# Side-chain edits in a minibinder against an archaeal DUF424 protein

The target was a DUF424 domain-containing protein from Archaea.

Target sequence: MWSEVTYKGQVRLADMYYSRSIQYQGSLMINICDAELIGSRIREGNLEVEISKDYFHERIGEEDAIALLRSCSIANLVGKRIVAKALEMRLASPHSVRYINGVPFLMLFKFVHTY

Starting binder sequence: DLASQFPILPFLLQQEAKKKGLPGVNIFPKKPPETDPNDNFVTLLVYRDDTPEIKEVTINIKKMTYDEAYKAVRDALQ

Here is the predicted structure of the unmutated complex.
């Protein structure tokens, strides 16, 4: 109950994401990460991934994140909340998730069949 | 091998480029790595923030090292 939840008018990190999108030949390609991950360095063993604002630079709400997930052709997703949402929407298999120090990474490829 | 690096390989290559003086590189695999053991190739869509053109870079995820994949990406952006 104690919390970082504050009064009306303040955006909660739990509902926010960072994104970047681009159109290529009619396909929407996106990056989305959970907002609390921005600027972090995720490390496991010799592996280190920086969640840089260079690749996730526009702050968006949950409604916009869901709309991007519905419309994208290709996506790079980072974080427990956005990855769980993509799985709940059945956009990818849980087997495609890679975990780095407990942080899930997922790529989406919509309308692609591997055959 | 590079196949075991998906889905993090684009992030690794992007941050490598930034470390080597090429910020603003964006990478998206065009399709997932095939589960077919006979298909070793992935095409990466690569561009910089300041250029109008997206380049296609094909890598061999079974035979190439990370350094070779990075060099292919860098060379495509020349």
């Amino acid at each position: 109950m104690w919390s970082e939840v504050t009064y009306k008018g303040q955006v909660r990190l739990a509902d926010m994401y960072y994104s970047r999108s681009i159109q290529y030949q009619g396909s929407l390609m996106i990056n989305i990460c959970d907002a609390e991950l921005i600027g972090s360095r995720i490390r496991e063993g010799n592996l280190e991934v920086e969640i840089s604002k260079d690749y996730f630079h526009e702050r968006i709400g949950e409604e916009d994140a869901i709309a991007l997930l519905r419309s994208c052709s290709i996506a790079n997703l980072v974080g427990k909340r956005i990855v769980a949402k993509a799985l709940e929407m059945r956009l990818a298999s849980p087997h495609s998730v890679r975990y780095i120090n407990g942080v899930p990474f997922l790529m989406l490829f919509k309308f692609v069949h591997t055959y | 091998d590079l196949a075991s690096q998906f889905p993090i390989l684009p992030f690794l290559l992007q941050q490598e480029a930034k470390k080597k003086g090429l910020p603003g590189v964006n990478i998206f695999p065009k399709k997932p790595p095939e589960t077919d053991p006979n298909d070793n190739f992935v095409t990466l869509l690569v561009y910089r923030d300041d250029t109008p053109e997206i380049k296609e870079v094909t890598i061999n995820i079974k035979k190439m090292t990370y350094d070779e994949a990075y060099k292919a990406v860098r060379d495509a952006l020349q």

All structures and binding effects described here were computed, and would need to be confirmed by experiment.

## 1. Candidate K31R

The predicted binding outlook for K31R was neutral. The binder's loop lysine only grazed target F109 and V112, and arginine grazed F109 alone, so neither seemed to contribute much. The parent sequence was retained.

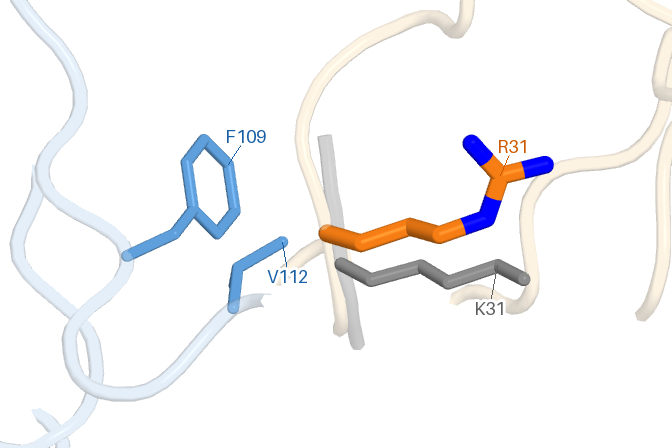
K31R near target F109 and V112, with the old side chain in gray, the new one in orange and target residues in blue. These views use one predicted model apiece and draw its polar contacts as dashes; a bond that most other predictions lack is treated as absent in the text.

## 2. Candidate L12R, K18Y

With L12R and K18Y, binding was expected to be much weaker than the parent sequence's, and both helix 1 edits were dropped. Arginine still lay against target L47, but tyrosine gave up the lysine's salt bridge to target D54. Binder Q15 also lost its hydrogen bond to the backbone of target E48. These polar losses plausibly mattered, although neither edit was tested alone.

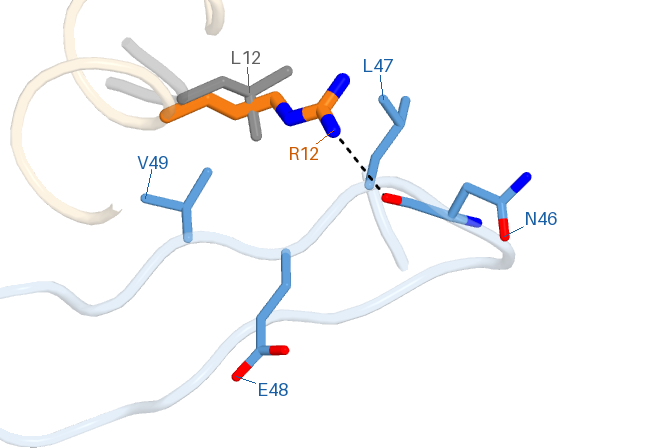
L12R beside target N46, L47, E48 and V49.

## 3. Candidate P32I, D49N

The affinity of the P32I, D49N candidate was estimated to be lower than that of the parent sequence, so neither loop edit was kept. Isoleucine met target F109 as proline had, while asparagine reduced a salt bridge with target R20 to a hydrogen bond. Losing that charge pair was a likely cost, despite a new one between binder K18 and target E50.

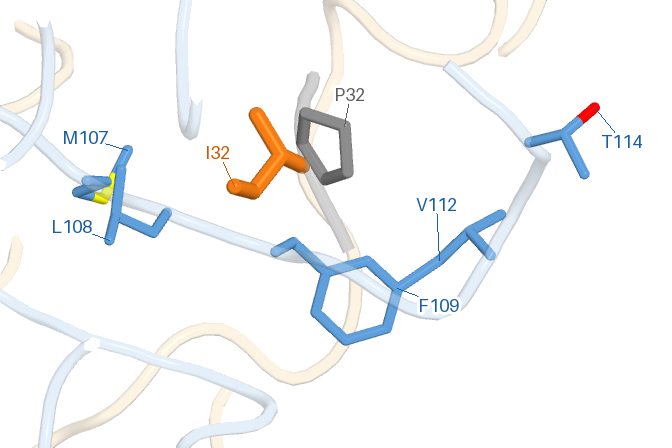
P32I near target M107, F109 and V112.

## 4. Candidate I8D, P32M

The model suggested that I8D with P32M left affinity far lower than before, and the pair was discarded. In helix 1, binder I8 had nestled against target L47, I100 and F105, while binder P32 had touched target F109. The edited binder could not be placed reliably, leaving no new contacts to compare. Forcing a carboxylate into a hydrophobic site was a reasonable but unproven explanation.

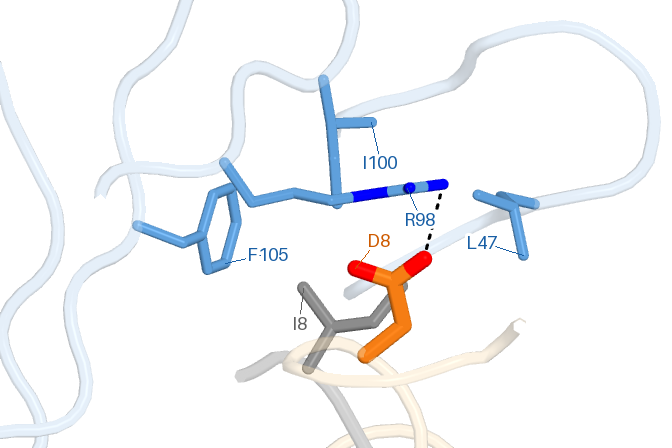
I8D with target L47, R98, I100 and F105.

## 5. Candidate N26L

For N26L, the model expected binding to rise. This strand 1 position traded a hydrogen bond to target R20 for packing against target R20, I22 and Y55, suggesting that the patch, including the arginine's aliphatic stem, suited a nonpolar partner. Binder K18 also gained a salt bridge to target E50 and a hydrogen bond to target S52, and binder Q15 a backbone hydrogen bond to target Y55. This candidate became the parent sequence.

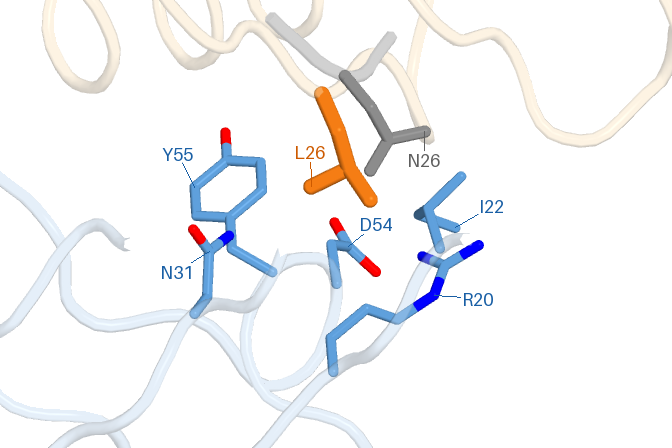
N26L among target R20, I22 and Y55.

## 6. Candidate Q15M, P32N

Q15M with P32N had a neutral computed outlook for binding and was not adopted. In helix 1, methionine replaced glutamine's hydrogen bonds to target E48, E50 and Y55 with packing along target residues 48 to 50, possibly an even exchange. Asparagine preserved the loop's contact with target F109.

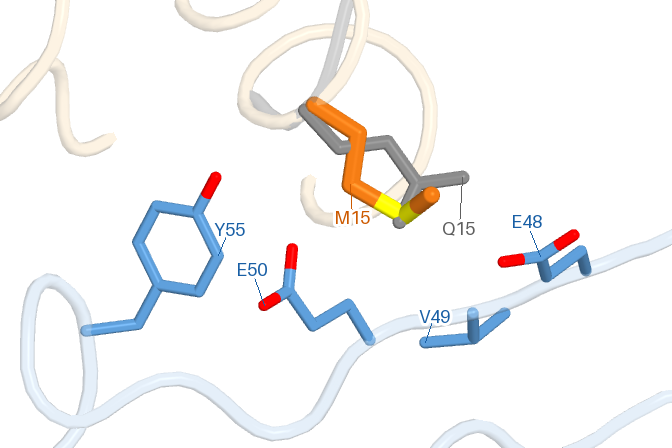
Q15M alongside target E48, V49, E50 and Y55.

## 7. Candidate I27V

For I27V, binding was expected to be on par with the parent sequence's. Isoleucine in strand 1 had made a backbone hydrogen bond to target N76, which valine only brushed, and binder P7 lost some packing. These losses were not reflected in the outcome, and isoleucine stayed.

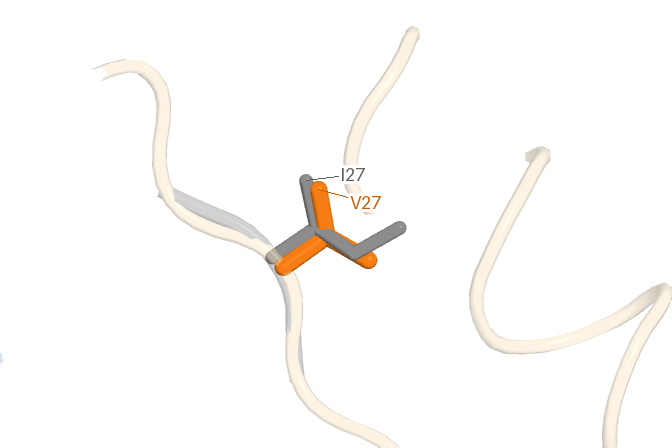
I27V, with no target residue near enough to be drawn.

## 8. Candidate P7E, P32Y

Affinity with P7E and P32Y was estimated to be close to that of the parent sequence, which was kept. Glutamate in helix 1 formed a salt bridge to target R98 but surrendered proline's contacts with target F105, L106 and M107. Tyrosine reached target M107 as well as F109. Gains and losses may have cancelled.

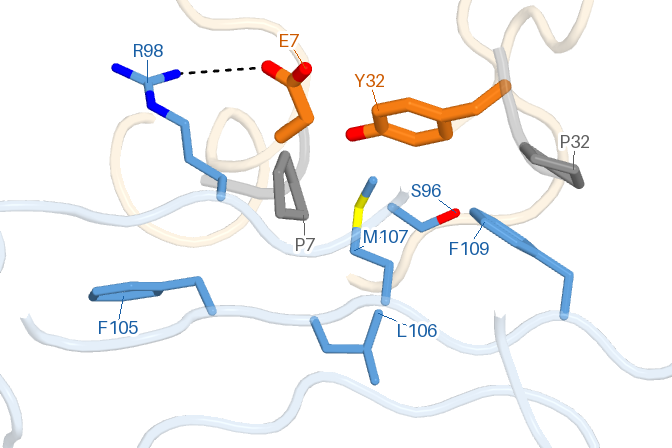
P7E and P32Y with target R98, F105, L106, M107 and F109.

## 9. Candidate F28N

The model suggested that F28N left affinity lower than before, and the edit was rejected. The strand 1 phenylalanine had covered target M29, I30, N31 and I74, whereas asparagine offered only a hydrogen bond to target N31. A small polar group apparently could not replace the ring's broad packing.

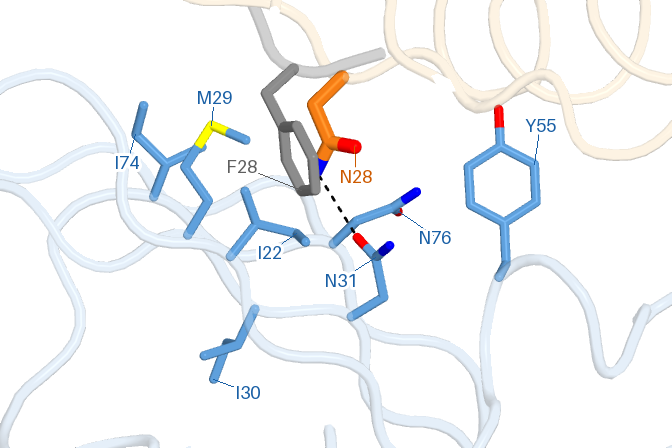
F28N facing target M29, I30, N31 and I74.

## 10. Candidate L12I, F28M

For L12I with F28M, the model expected binding to fall sharply, and neither was kept. Isoleucine maintained the contact with target L47. Methionine held target M29 and I30 and reached I22, but lost N31 and I74, while binder I27 lost its backbone bond to target N76. Removing the ring probably contributed, though the contacts did not explain so large a fall.

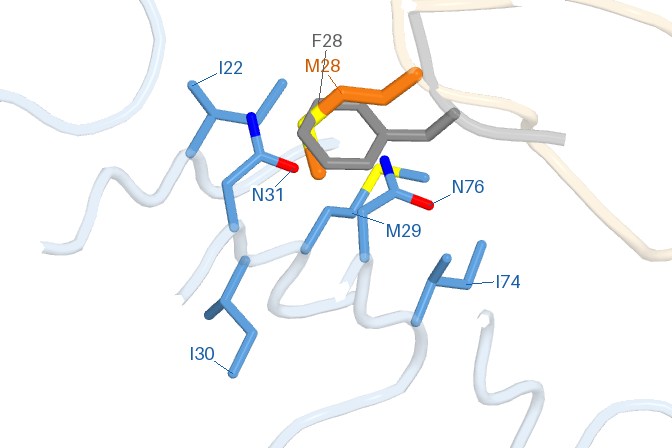
F28M among target I22, M29, I30, N31 and I74.

## 11. Candidate F28L, Y47L

The predicted binding outlook for F28L with Y47L was negative, and the parent sequence stood. Leucine at binder position 28 touched only target M29, while leucine at position 47, in strand 2, kept tyrosine's contact with target I22. Although the edits were not separated, the result again suggested that hydrophobicity alone was insufficient at position 28.

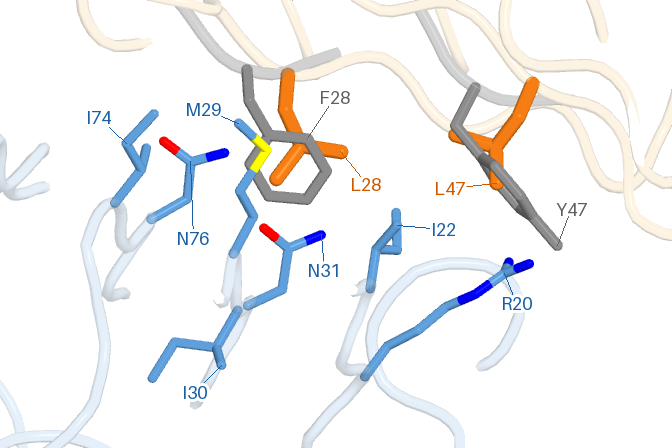
F28L and Y47L with target I22, M29, N31 and I74.

## 12. Candidate L12K, L45W

With L12K and L45W, binding was expected to match the parent sequence's, and neither was carried forward. Lysine still rested on target L47, presumably through its methylene groups. Tryptophan in strand 2 added target S27 and I74 to leucine's contacts with target Y24 and M29, but binder E56 lost its hydrogen bond to target Y24.

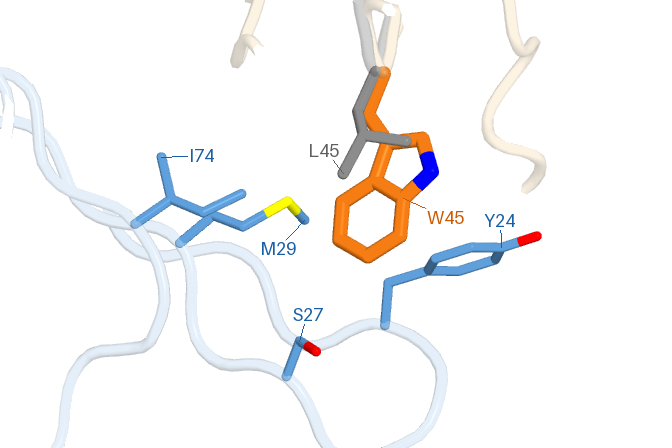
L45W against target Y24, S27, M29 and I74.

## 13. Candidate Y47A

The affinity of the Y47A candidate was estimated to be near that of the parent sequence. Alanine scarcely reached target I22, where tyrosine had packed, implying that this ring contributed little. The edit was not retained.

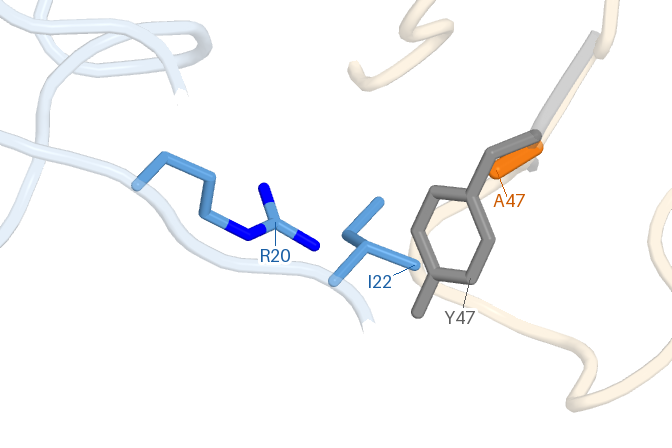
Y47A near target R20 and I22.

## 14. Candidate L12A, E56R

The model suggested that L12A with E56R left affinity where it was. Even alanine touched target L47, while arginine in strand 3 lost glutamate's hydrogen bond to target Y24 and found no lasting partner. Both positions appeared tolerant, and the parent sequence was unchanged.

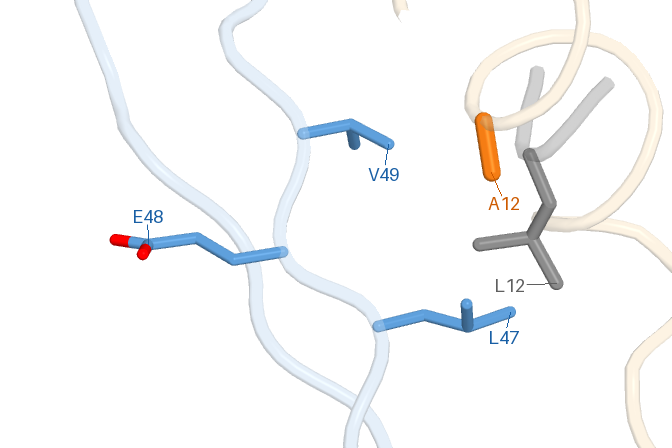
L12A beside target L47, E48 and V49.

## 15. Candidate F6D, K31A

For F6D with K31A, the model expected binding to fall, and both were dropped. Aspartate in helix 1 exchanged phenylalanine's packing on target M107 for a salt bridge to target R98. Alanine settled against target F109, which lysine had only skimmed. The lost hydrophobic contact seemed the likelier cause, though it was not isolated.

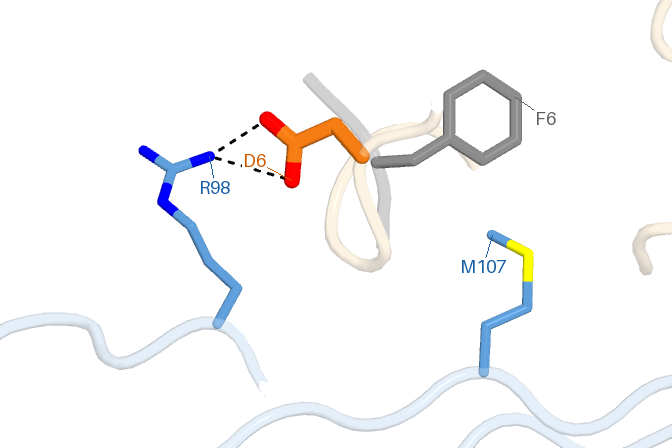
F6D with target R98 and M107.

## 16. Candidate F11W, Y47F

F11W with Y47F had a positive predicted outlook for binding, and both entered the parent sequence. In helix 1, tryptophan kept phenylalanine's contacts with target F56, N76, V78 and F105, losing V49 but adding N31 and Y55. Binder F47 lay against target R20 as well as I22, and binder F28 gained target I22 and N76. The larger indole may have filled its pocket better, but the credit belonged to the pair.

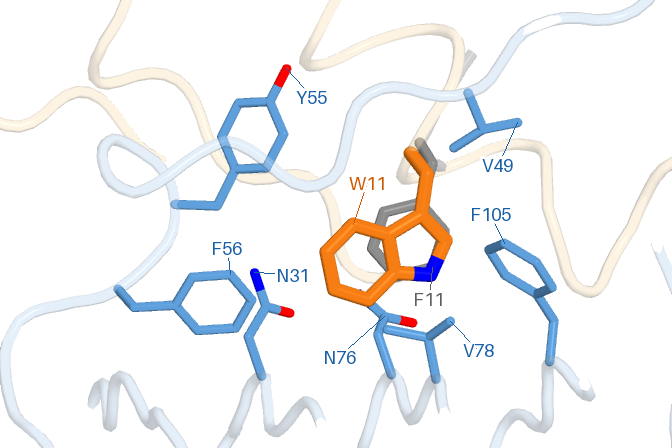
F11W among target N31, Y55, F56, N76, V78 and F105.

## 17. Candidate K20E, P29A

For K20E with P29A, binding was expected to be level with the parent sequence's, and neither was adopted. Binder position 20, in helix 1, made no persistent target contact with either charge. Alanine in strand 1 kept proline's contact with target F109 but lost target M107, apparently at little cost.

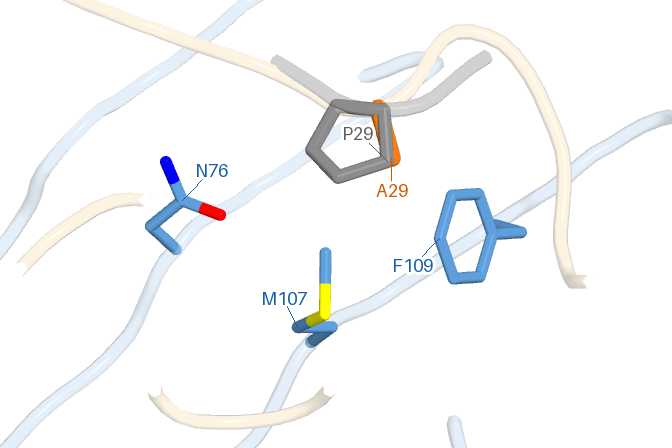
P29A near target N76, M107 and F109.

## 18. Candidate Q5N, I27V

Affinity with Q5N and I27V was estimated to be close to that of the parent sequence, which remained in place. Asparagine in helix 1 formed a hydrogen bond to target R98, which glutamine had hardly reached, though competition from water may have limited its value. Valine here preserved the backbone hydrogen bond to target N76.

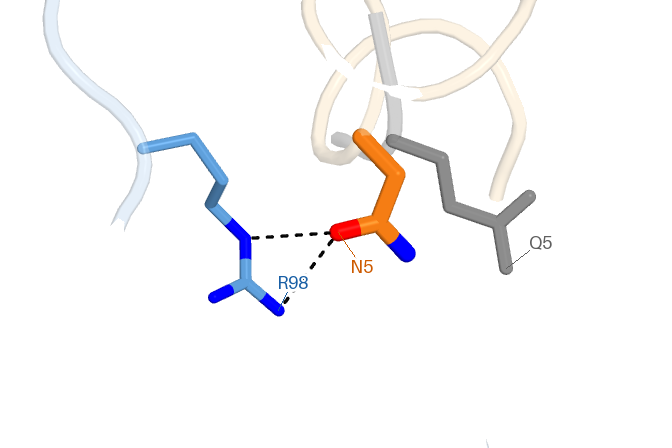
Q5N beside target R98.

## The final design and the target's preferences

The best design carried F11W, N26L and Y47F. It was predicted to bind far better than the starting binder, through a confidently modelled interface.

Final binder sequence: DLASQFPILPWLLQQEAKKKGLPGVLIFPKKPPETDPNDNFVTLLVFRDDTPEIKEVTINIKKMTYDEAYKAVRDALQ

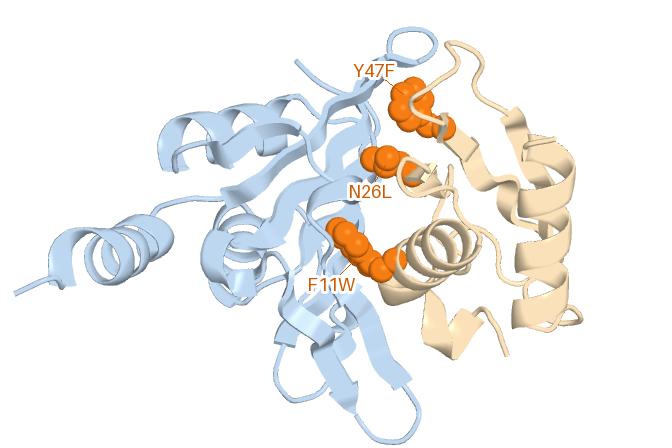
The final complex, with the target in pale blue, the binder in pale orange and side chains that differ from the start as orange spheres.

The predictions favored a hydrophobic interface carried by the binder's helix 1 and strand 1. In the helix, this meant an aliphatic I8 against target L47, I100 and F105, a large aromatic W11 among target Y55, F56 and V78, and probably a nonpolar F6 on target M107. In the strand, where single edits gave the clearest evidence, it meant leucine at position 26 against target R20 and I22, and phenylalanine at position 28 across target M29, I30, N31 and I74.

Around this core, the predictions appeared to favor complementary charges, with binder K18 facing target E50 and D54, and binder D49 facing target R20. Binder positions 12, 31, 32, 47 and 56 each tolerated at least one substitution. The changes to avoid, several inferred from paired edits, were removing the ring at position 28, breaking those salt bridges and placing aspartate at position 6 or 8.